# Interface substitutions in an antibody Fv against gacX

The target was Rho GTPase-activating protein gacX from *Dictyostelium discoideum*.

Target sequence: STVEEVNIPLFLHNGFKYIIQHGLGIEGIFRIAGTKDKVKQLQMQLDKGENIDYDASKVDPVDLADLMKIYFRELPDCLLQSDQYDHFISLLTLDRLGQIQKLRELVSSLRPENREMLKQLIWFLGRIAVNSTTNKMSEENLGLVWGPNLLWKGGKAVSTTDMMELMAGAGKIKLIVTLLIEEQEHVF

Starting Fv, with heavy (HC) and light (LC) chains each numbered sequentially: VH: QVQLVQSGAEVKKPGASVKVSCKASGYTFTSYSMHWVRQAPGQGLEWMGWIDPSDSYTYYNEKFKGKATMTSDTSASTAYMELSSLRSDDTAVYYCARGSIYDHWDAYFDYWGQGTTVTVSS VL: DIVMTQSPSTLSASVGDRVTITCKASQSIDDTVAWYQQKPGKAPKLLISDASSLQSGVPSRFSGSGSGTEFTLTISSLQPDDFATYFCQQYHSYPWTFGQGTKLEIK

Backbone model:
């Protein structure tokens, strides 16, 4: 927002507001698929630099949810920074208090724009999770669907071992994002 | 080698229930969604819904809400689909089919079970 | 629900023929179409995804094309193993739906 000197894309800022207003009660928000053509249309508007008036266009919150995930997945590097992958995964070997302390350190070492975007995203996901009795999207469910969009191992390739490691890592990334949501007041 | 092996054919009376199993092998069971698709005699295919085995989250085609219940057992790498209050028009072959969890835009089914025939007759 | 309408319902052809099966969507669905082959008593087998992407292990005589509302599956030189029923499926919007099928028979 202009008050905070915030450095996140306007479409995300306005999108968070829109989903909080219209999408908190949608079962499976962020997990069920939106409409591919409509998401592509929104993405093309975003790529042209257009502001999307979600209310005027009556955007389906499920389509916007997919647009948001696509935006993070298509960043040149993942939000949590692929060179930090092993550091994030390794925190899971610590007890809960150690995990929180290490996570705070890792988050504070992120580039400032990534840290601010993460803070706002995690706050937003917390708002979704508070309504999980209605929308069925608990912190763990959100961790599962958001994990692959926020952290991946950079640049490395093509071996069968690497593929197996990536698949095994998905469960660990889920836990890291779950922890971010659950402990955000201690991490940010 | 990815395989989905389903339980055998069932003959049931109206009002009964049936539980079909689908045992997966050759891949990490919790890394893919499991879909159920039915095919009535001489008819096309109908998608029924999916389950994510990693947390048991389910999503149903509205037509089958209340009729079908999908569950899974990760220790056995097995998905289940239970049909309740069976009627004669529930007679069909029921397939399990593997889909993507992380790329739901690729909601096509790359591996299928062999099918389980459920016959409902008086 | 998006209705997928296949034509023809039944097609008679000889080995070596070029065969084309059409699937029409009740609304624009971009390229979110898959094609399946099903032999009697067997499960469907995925042939094509994203309208034109051939699955690994599927013979190159199979091809798919189209976008928007009209899609085609083509078999360039029919083989004995190709006599089966073919289905299209859309994955543009829930619920996912299939065409009614096209039965390809020996002439």
């Amino acid at each position: 927002s202009t008050v905070e000197e915030v450095n996140i894309p306007l479409f995300l800022h306005n999108g968070f507001k829109y989903i909080i207003q219209h999408g908190l009660g949608i079962e499976g928000i962020f997990r069920i698929a939106g409409t591919k053509d409509k998401v592509k249309q929104l993405q093309m508007q975003l790529d042209k630099g257009e502001n999307i008036d979600y209310d005027a266009s009556k955007v389906d919150p499920v389509d916007l949810a997919d647009l948001m995930k696509i935006y993070f997945r298509e960043l040149p590097d993942c939000l949590l920074q692929s060179d930090q992958y092993d550091h994030f995964i390794s925190l899971l070997t610590l007890d809960r208090l150690g995990q929180i302390q290490k996570l705070r350190e890792l988050v504070s070492s992120l580039r400032p724009e990534n840290r601010e975007m993460l803070k706002q995203l995690i706050w937003f996901l917390g708002r979704i999770a508070v309504n999980s009795t209605t929308n069925k999207m608990s912190e763990e469910n959100l961790g599962l669907v958001w994990g692959p969009n926020l952290l991946w191992k950079g640049g490395k390739a093509v071996s069968t071992t690497d593929m197996m490691e990536l698949m095994a890592g998905a469960g660990k990334i889920k836990l890291i994002v779950t922890l971010l949501i659950e402990e955000q007041e201690h991490v940010f | 080698q990815v395989q989905l092996v389903q339980s055998g054919a069932e003959v049931k009376k109206p009002g009964a229930s049936v539980k079909v199993s689908c045992k997966a092998s050759g891949y990490t069971f919790t890394s893919y969604s499991m879909h159920w698709v039915r095919q009535a005699p001489g008819q096309g295919l109908e998608w029924m819904g999916w389950i994510d085995p990693s947390d048991s989250y389910t999503y149903y085609n509205e037509k089958f809400k209340g009729k079908a219940t999908m569950t899974s057992d990760t220790s056995a790498s097995t998905a289940y689909m239970e049909l309740s209050s069976l009627r004669s028009d529930d007679t069909a072959v029921y397939y399990c089919a593997r889909g993507s969890i992380y790329d739901h835009w690729d909601a096509y089914f790359d591996y299928w079970g062999q099918g389980t025939t459920v016959t409902v007759s008086s | 629900d998006i209705v997928m309408t296949q034509s023809p319902s039944t097609l008679s052809a000889s080995v070596g023929d070029r065969v084309t099966i059409t699937c029409k969507a009740s609304q624009s669905i971009d390229d979110t179409v898959a094609w399946y082959q099903q032999k009697p008593g067997k499960a469907p087998k995925l042939l094509i995804s994203d309208a034109s992407s051939l699955q690994s292990g599927v013979p190159s005589r199979f091809s798919g094309s189209g976008s928007g509302t009209e899609f085609t599956l083509t078999i360039s030189s029919l083989q004995p193993d190709d006599f089966a029923t073919y289905f299209c499926q859309q994955y543009h919007s829930y619920p996912w739906t299939f065409g009614q099928g096209t039965k390809l028979e020996i002439k």

All structures and binding effects described here, however plausible, were computed rather than measured.

## Step 1. HC Trp105Ser and LC Asp31Gly

HC Trp105Ser removed an indole from CDR-H3, and LC Asp31Gly removed a carboxylate from CDR-L1. Their original contacts were unknown, because the starting design could not be placed reliably on the target. All told, the variant was predicted to bind about as well as this parent. Its position remained uncertain, and neither substitution was kept.

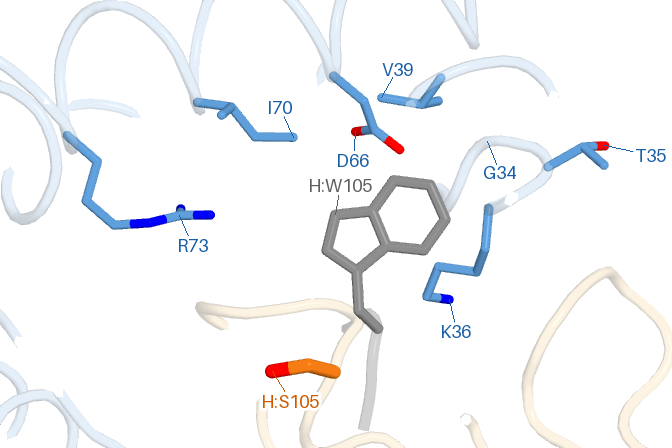
HC Trp105Ser is shown with target residues including Lys36, Val39 and Ile70, with the old side chain gray, the new one orange and the target blue. Dashes in these pictures mark polar contacts in a single prediction; the description keeps to bonds found in a majority of the models.

## Step 2. HC Tyr57Asp and HC Ile101His

HC Tyr57Asp put an acid in CDR-H2, while HC Ile101His made CDR-H3 more polar. Neither old residue had assignable contacts. With both substitutions present, the binder's hold was expected to loosen. No dependable binding orientation emerged to explain the loss, and the parent was retained.

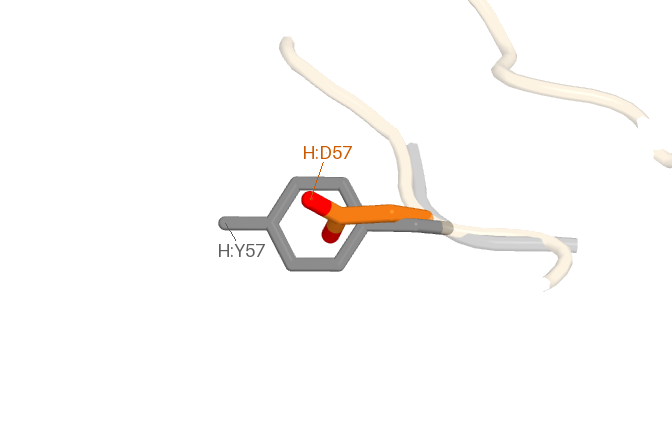
HC Tyr57Asp is shown with the old binder superimposed on the new pose and no target residue close enough to draw.

## Step 3. HC Ser33Tyr and HC Ile101Tyr

HC Ser33Tyr and HC Ile101Tyr placed aromatic rings in CDR-H1 and CDR-H3, again at positions without known contacts. Predicted affinity improved greatly, and the variant became the parent.

The Fv now adopted a defined orientation. HC Tyr101 packed against target Met163 and hydrogen-bonded to the backbone of target Met164, while HC Tyr33 grazed target Arg31. Tyrosine plausibly suited the methionine patch by combining a broad nonpolar face with a hydroxyl, although the gain could not be assigned to either substitution alone.

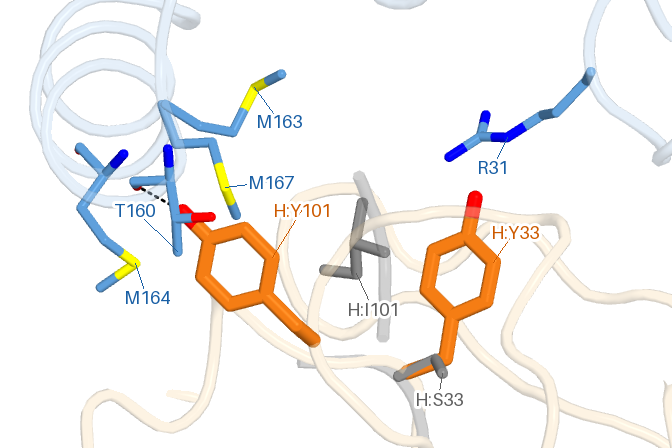
HC Ile101Tyr and HC Ser33Tyr are shown with target residues including Arg31, Met163 and Met164, with the old binder superimposed on the new pose.

## Step 4. HC Tyr33Ser and LC Tyr94His

HC Tyr33Ser removed the ring beside target Arg31, and LC Tyr94His altered a CDR-L3 residue that rested on target Ile32 and Ala33. The pair was predicted to weaken binding severely and was discarded. The complex lost its defined orientation. Histidine may have covered the nonpolar loop residues less well, or HC Tyr33 may have mattered more than its light contact suggested.

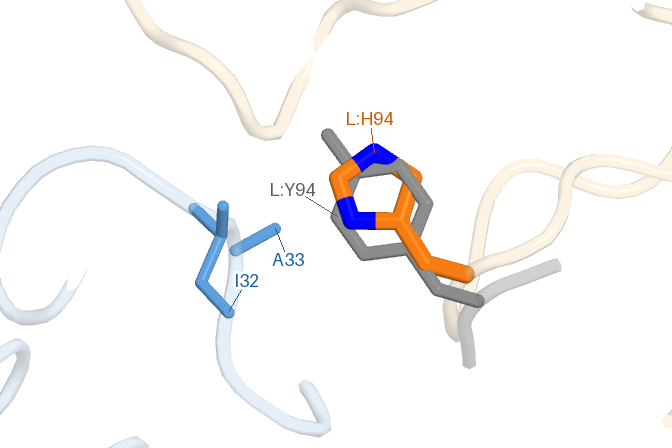
LC Tyr94His is shown with target Ile32 and Ala33.

## Step 5. HC Asp106Glu

HC Asp106Glu lengthened a CDR-H3 acid that only just reached target Lys36. Per the model, affinity was essentially unaltered, so aspartate stayed. Glutamate packed against that lysine and formed a salt bridge, and packing on target Met163 and Met167 increased. However, HC His104 and HC Trp105 lost their hydrogen bonds to target Asp66, so gains and losses may have cancelled.

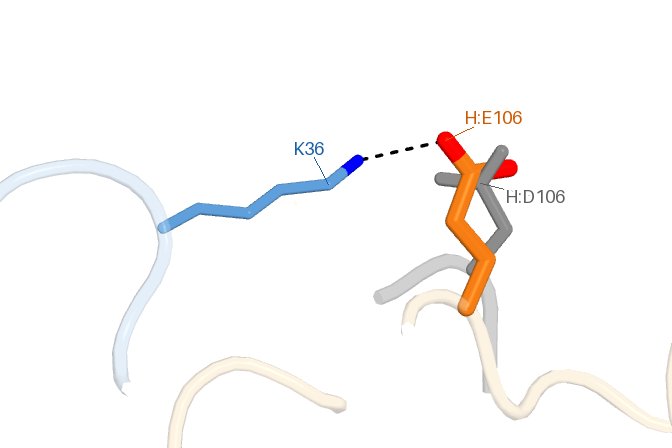
HC Asp106Glu is shown with target Lys36.

## Step 6. HC Tyr57His

HC Tyr57His changed a CDR-H2 residue that lay against target Arg31, Lys136, Met137 and Asn141 and hydrogen-bonded to the Lys136 backbone. Set against the parent, the variant was a far weaker predicted binder and was dropped. It could no longer be positioned with confidence. This single substitution isolated the value of the tyrosine, whose reach and surface the smaller imidazole probably could not reproduce.

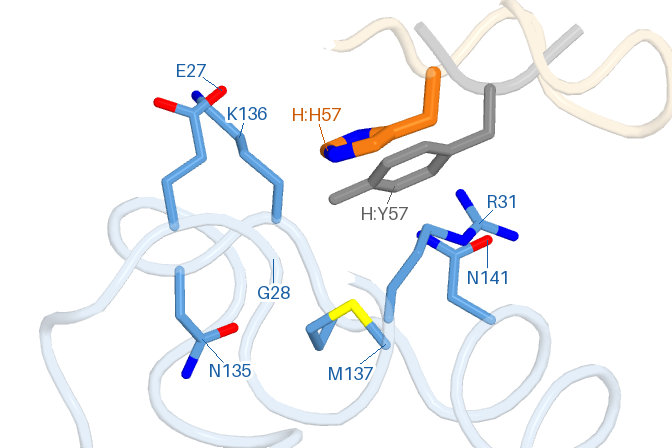
HC Tyr57His is shown with target residues including Arg31, Lys136, Met137 and Asn141.

## Step 7. HC Asp55Trp and LC His92Ser

HC Asp55Trp replaced a CDR-H2 acid that formed a salt bridge with target Arg31. LC His92Ser shortened a CDR-L3 residue that contacted target Thr35 and Asp37, hydrogen-bonding to the latter. All told, the variant was predicted to bind much more weakly, and the parent stood. No reliable complex remained. The lost charge pair, the bulk of tryptophan or the short reach of serine could each have contributed.

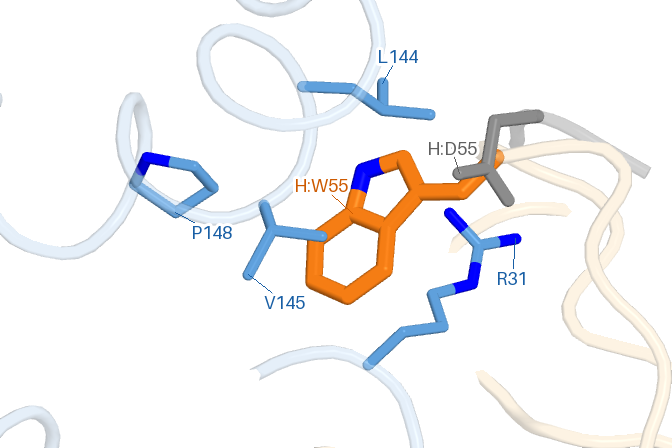
HC Asp55Trp is shown with target Arg31, Leu144, Val145 and Pro148, with the old binder superimposed on the new pose.

## Step 8. LC Asp31Val and LC His92Gln

LC Asp31Val removed an acid that brushed target Lys36, while LC His92Gln replaced the histidine on target Thr35 and Asp37. With this pair present, the modelled hold probably loosened, and neither was kept.

LC Val31 made no consistent contact. LC Gln92 preserved a hydrogen bond to target Asp37 and added a main-chain bond to target Lys36. Elsewhere, HC His104 lost its contacts with target Ala33 and Asp66, while packing on target Met167 increased. These mixed changes offered no clear explanation.

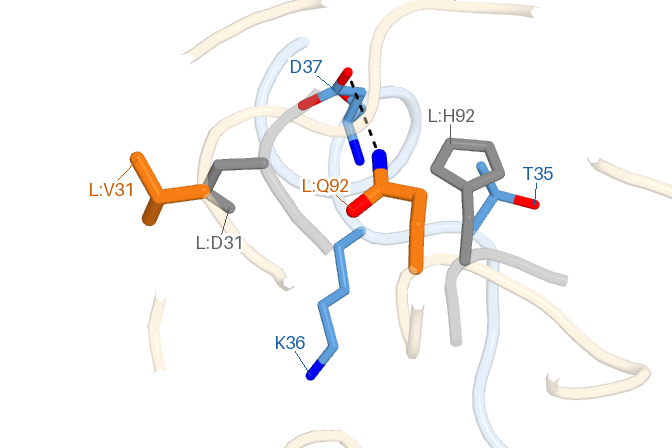
LC His92Gln and LC Asp31Val are shown with target Thr35, Lys36 and Asp37.

## Step 9. HC His104Asp and LC His92Asn

HC His104Asp changed a CDR-H3 residue that rested on target Ala33 and hydrogen-bonded to target Asp66. LC His92Asn replaced the ring beside target Thr35 and Asp37 with a short amide. Predicted affinity improved, and both substitutions entered the parent.

LC Asn92 hydrogen-bonded to the backbone and side chain of target Asp37, and through its own backbone to that of target Lys36. HC Asp104 made only glancing contacts, but HC Trp105 gained a backbone hydrogen bond to target Lys36. The richer polar network may have outweighed contacts lost by HC Tyr57 and HC Tyr59, though neither substitution was tested alone.

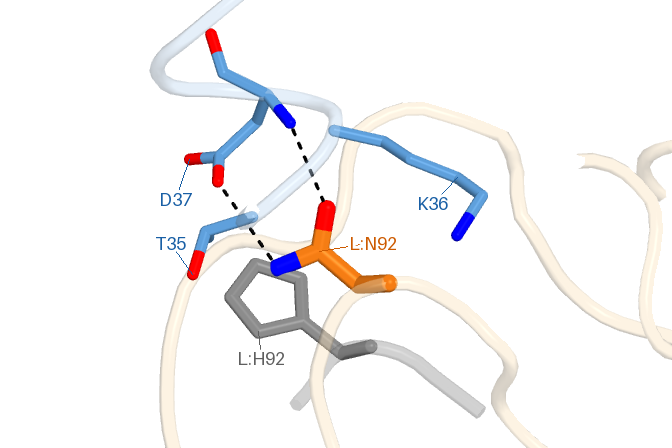
LC His92Asn is shown with target Thr35, Lys36 and Asp37.

## Step 10. LC Ser28Thr

LC Ser28Thr added a methyl group to a CDR-L1 residue in marginal contact with target Asp37. It was predicted to leave binding about the same and was not carried forward. Threonine remained just as peripheral, which probably explained the neutral result despite some contact changes elsewhere.

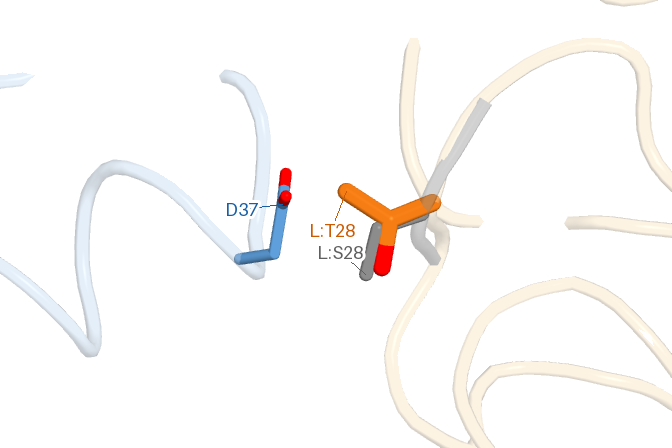
LC Ser28Thr is shown with target Asp37.

## Step 11. LC Thr32Phe

LC Thr32Phe enlarged a CDR-L1 residue that leaned on target Lys36. Per the model, the substitution boosted affinity, and the variant became the parent. Phenylalanine kept that contact and also reached target Lys40, one helical turn away, although HC Tyr102 lost its packing against target Met163. Lysine carries a long hydrocarbon stem beneath its charge, and covering these stems with a flat ring was the likely benefit.

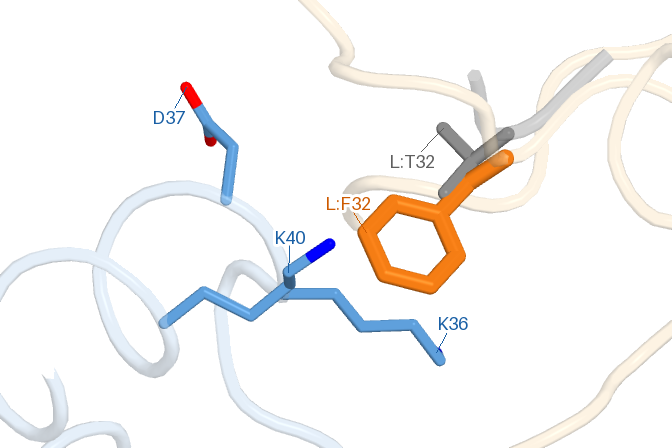
LC Thr32Phe is shown with target Lys36, Asp37 and Lys40.

## Step 12. LC Phe32His and LC Asn92Tyr

LC Phe32His made the ring on target Lys36 and Lys40 smaller and more polar. LC Asn92Tyr replaced the residue hydrogen-bonded to target Lys36 and Asp37. Set against the parent, this variant was a far weaker binder in the prediction and was rejected. Its placement became uncertain. Tyrosine may have crowded the amide's site, and histidine may have suited the lysine stems poorly.

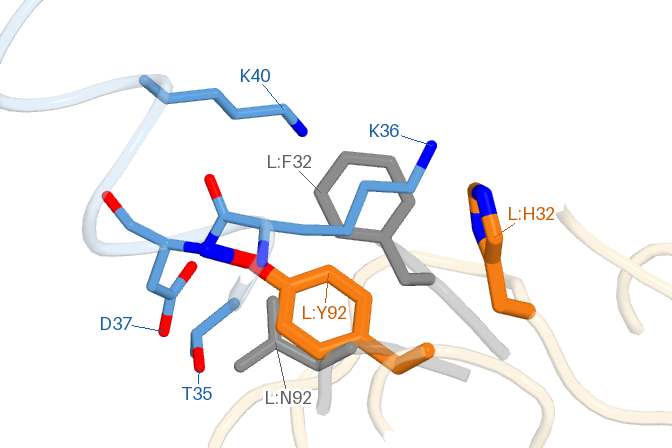
LC Asn92Tyr and LC Phe32His are shown with target Thr35, Lys36, Asp37 and Lys40.

## Step 13. LC Phe32Met and LC Tyr91Glu

LC Phe32Met exchanged the ring on target Lys36 and Lys40 for a flexible chain. LC Tyr91Glu altered a CDR-L3 residue whose backbone hydrogen-bonded to target Lys36. All told, the variant was computed to bind more weakly, so the parent was retained.

Methionine still touched both lysines and the backbone bond survived, so these contacts did not explain the decline. Greater flexibility, or loss of aromatic support within the Fv, may have been responsible.

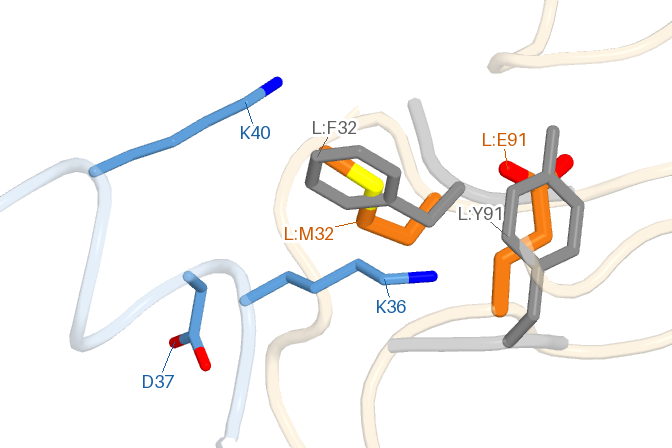
LC Phe32Met and LC Tyr91Glu are shown with target Lys36, Asp37 and Lys40.

## Step 14. HC Asp55Lys and LC Trp96Gln

HC Asp55Lys reversed the charge of a residue that paired with target Arg31 and hydrogen-bonded to target Asn141. LC Trp96Gln removed a CDR-L3 indole lying against target Ala33. With both present, the binder's hold was expected to loosen sharply, and neither was kept.

The Fv shifted on the target. HC Lys55 formed a salt bridge with target Glu140, LC Gln96 had no persistent contact, and HC Tyr101 left target Met163 and Met167. Repulsion from target Arg31 or loss of the indole could have driven the shift.

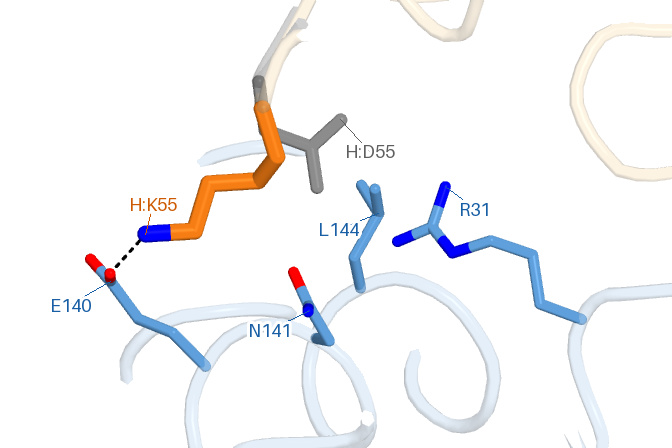
HC Asp55Lys is shown with target Arg31, Glu140, Asn141 and Leu144.

## The resulting design

The best design came from step 11 and was predicted to bind far more strongly than the start. It carried HC Ser33Tyr, HC Ile101Tyr, HC His104Asp, LC Thr32Phe and LC His92Asn.

Final sequence: VH: QVQLVQSGAEVKKPGASVKVSCKASGYTFTSYYMHWVRQAPGQGLEWMGWIDPSDSYTYYNEKFKGKATMTSDTSASTAYMELSSLRSDDTAVYYCARGSYYDDWDAYFDYWGQGTTVTVSS VL: DIVMTQSPSTLSASVGDRVTITCKASQSIDDFVAWYQQKPGKAPKLLISDASSLQSGVPSRFSGSGSGTEFTLTISSLQPDDFATYFCQQYNSYPWTFGQGTKLEIK

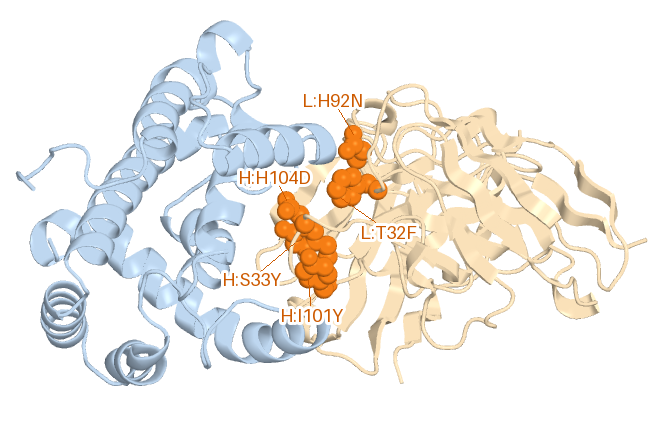
The whole final complex is shown with the target pale blue, the binder pale orange and the side chains that differ from the start as orange spheres.

## What the predictions favored

Around target Arg31, the predictions favored acids at HC 52 and 55 for salt bridges, flanked by HC Trp50 and HC Tyr57. The adjoining target Ile32 and Ala33 were covered by the aromatic HC Tyr59, LC Tyr94 and LC Trp96. In the final complex, HC Asp104 paired with target Lys69, despite lying near the like charge of target Asp66.

Aromatic residues also met the target's helices. HC Tyr101, introduced together with HC Tyr33, lay on target Met163 and Met167. HC Tyr102 contacted target Leu144, Pro148 and Met167, and HC Trp105 met target Lys36, Val39 and Ile70. Along target Lys36 to Lys40, the favored arrangement was a nonpolar ring at LC 32, a short amide at LC 92 and an acid at LC 30.

The clearest substitution to avoid was histidine at HC 57. Paired substitutions also argued, less decisively, against bulk or positive charge at HC 55, serine or tyrosine at LC 92, and replacing the aromatic residues at HC 33 or LC 32, 91, 94 and 96. A new salt bridge did not by itself ensure better predicted binding. The predictions favored extending aromatic packing and hydrogen bonding while preserving the charge pairing at target Arg31.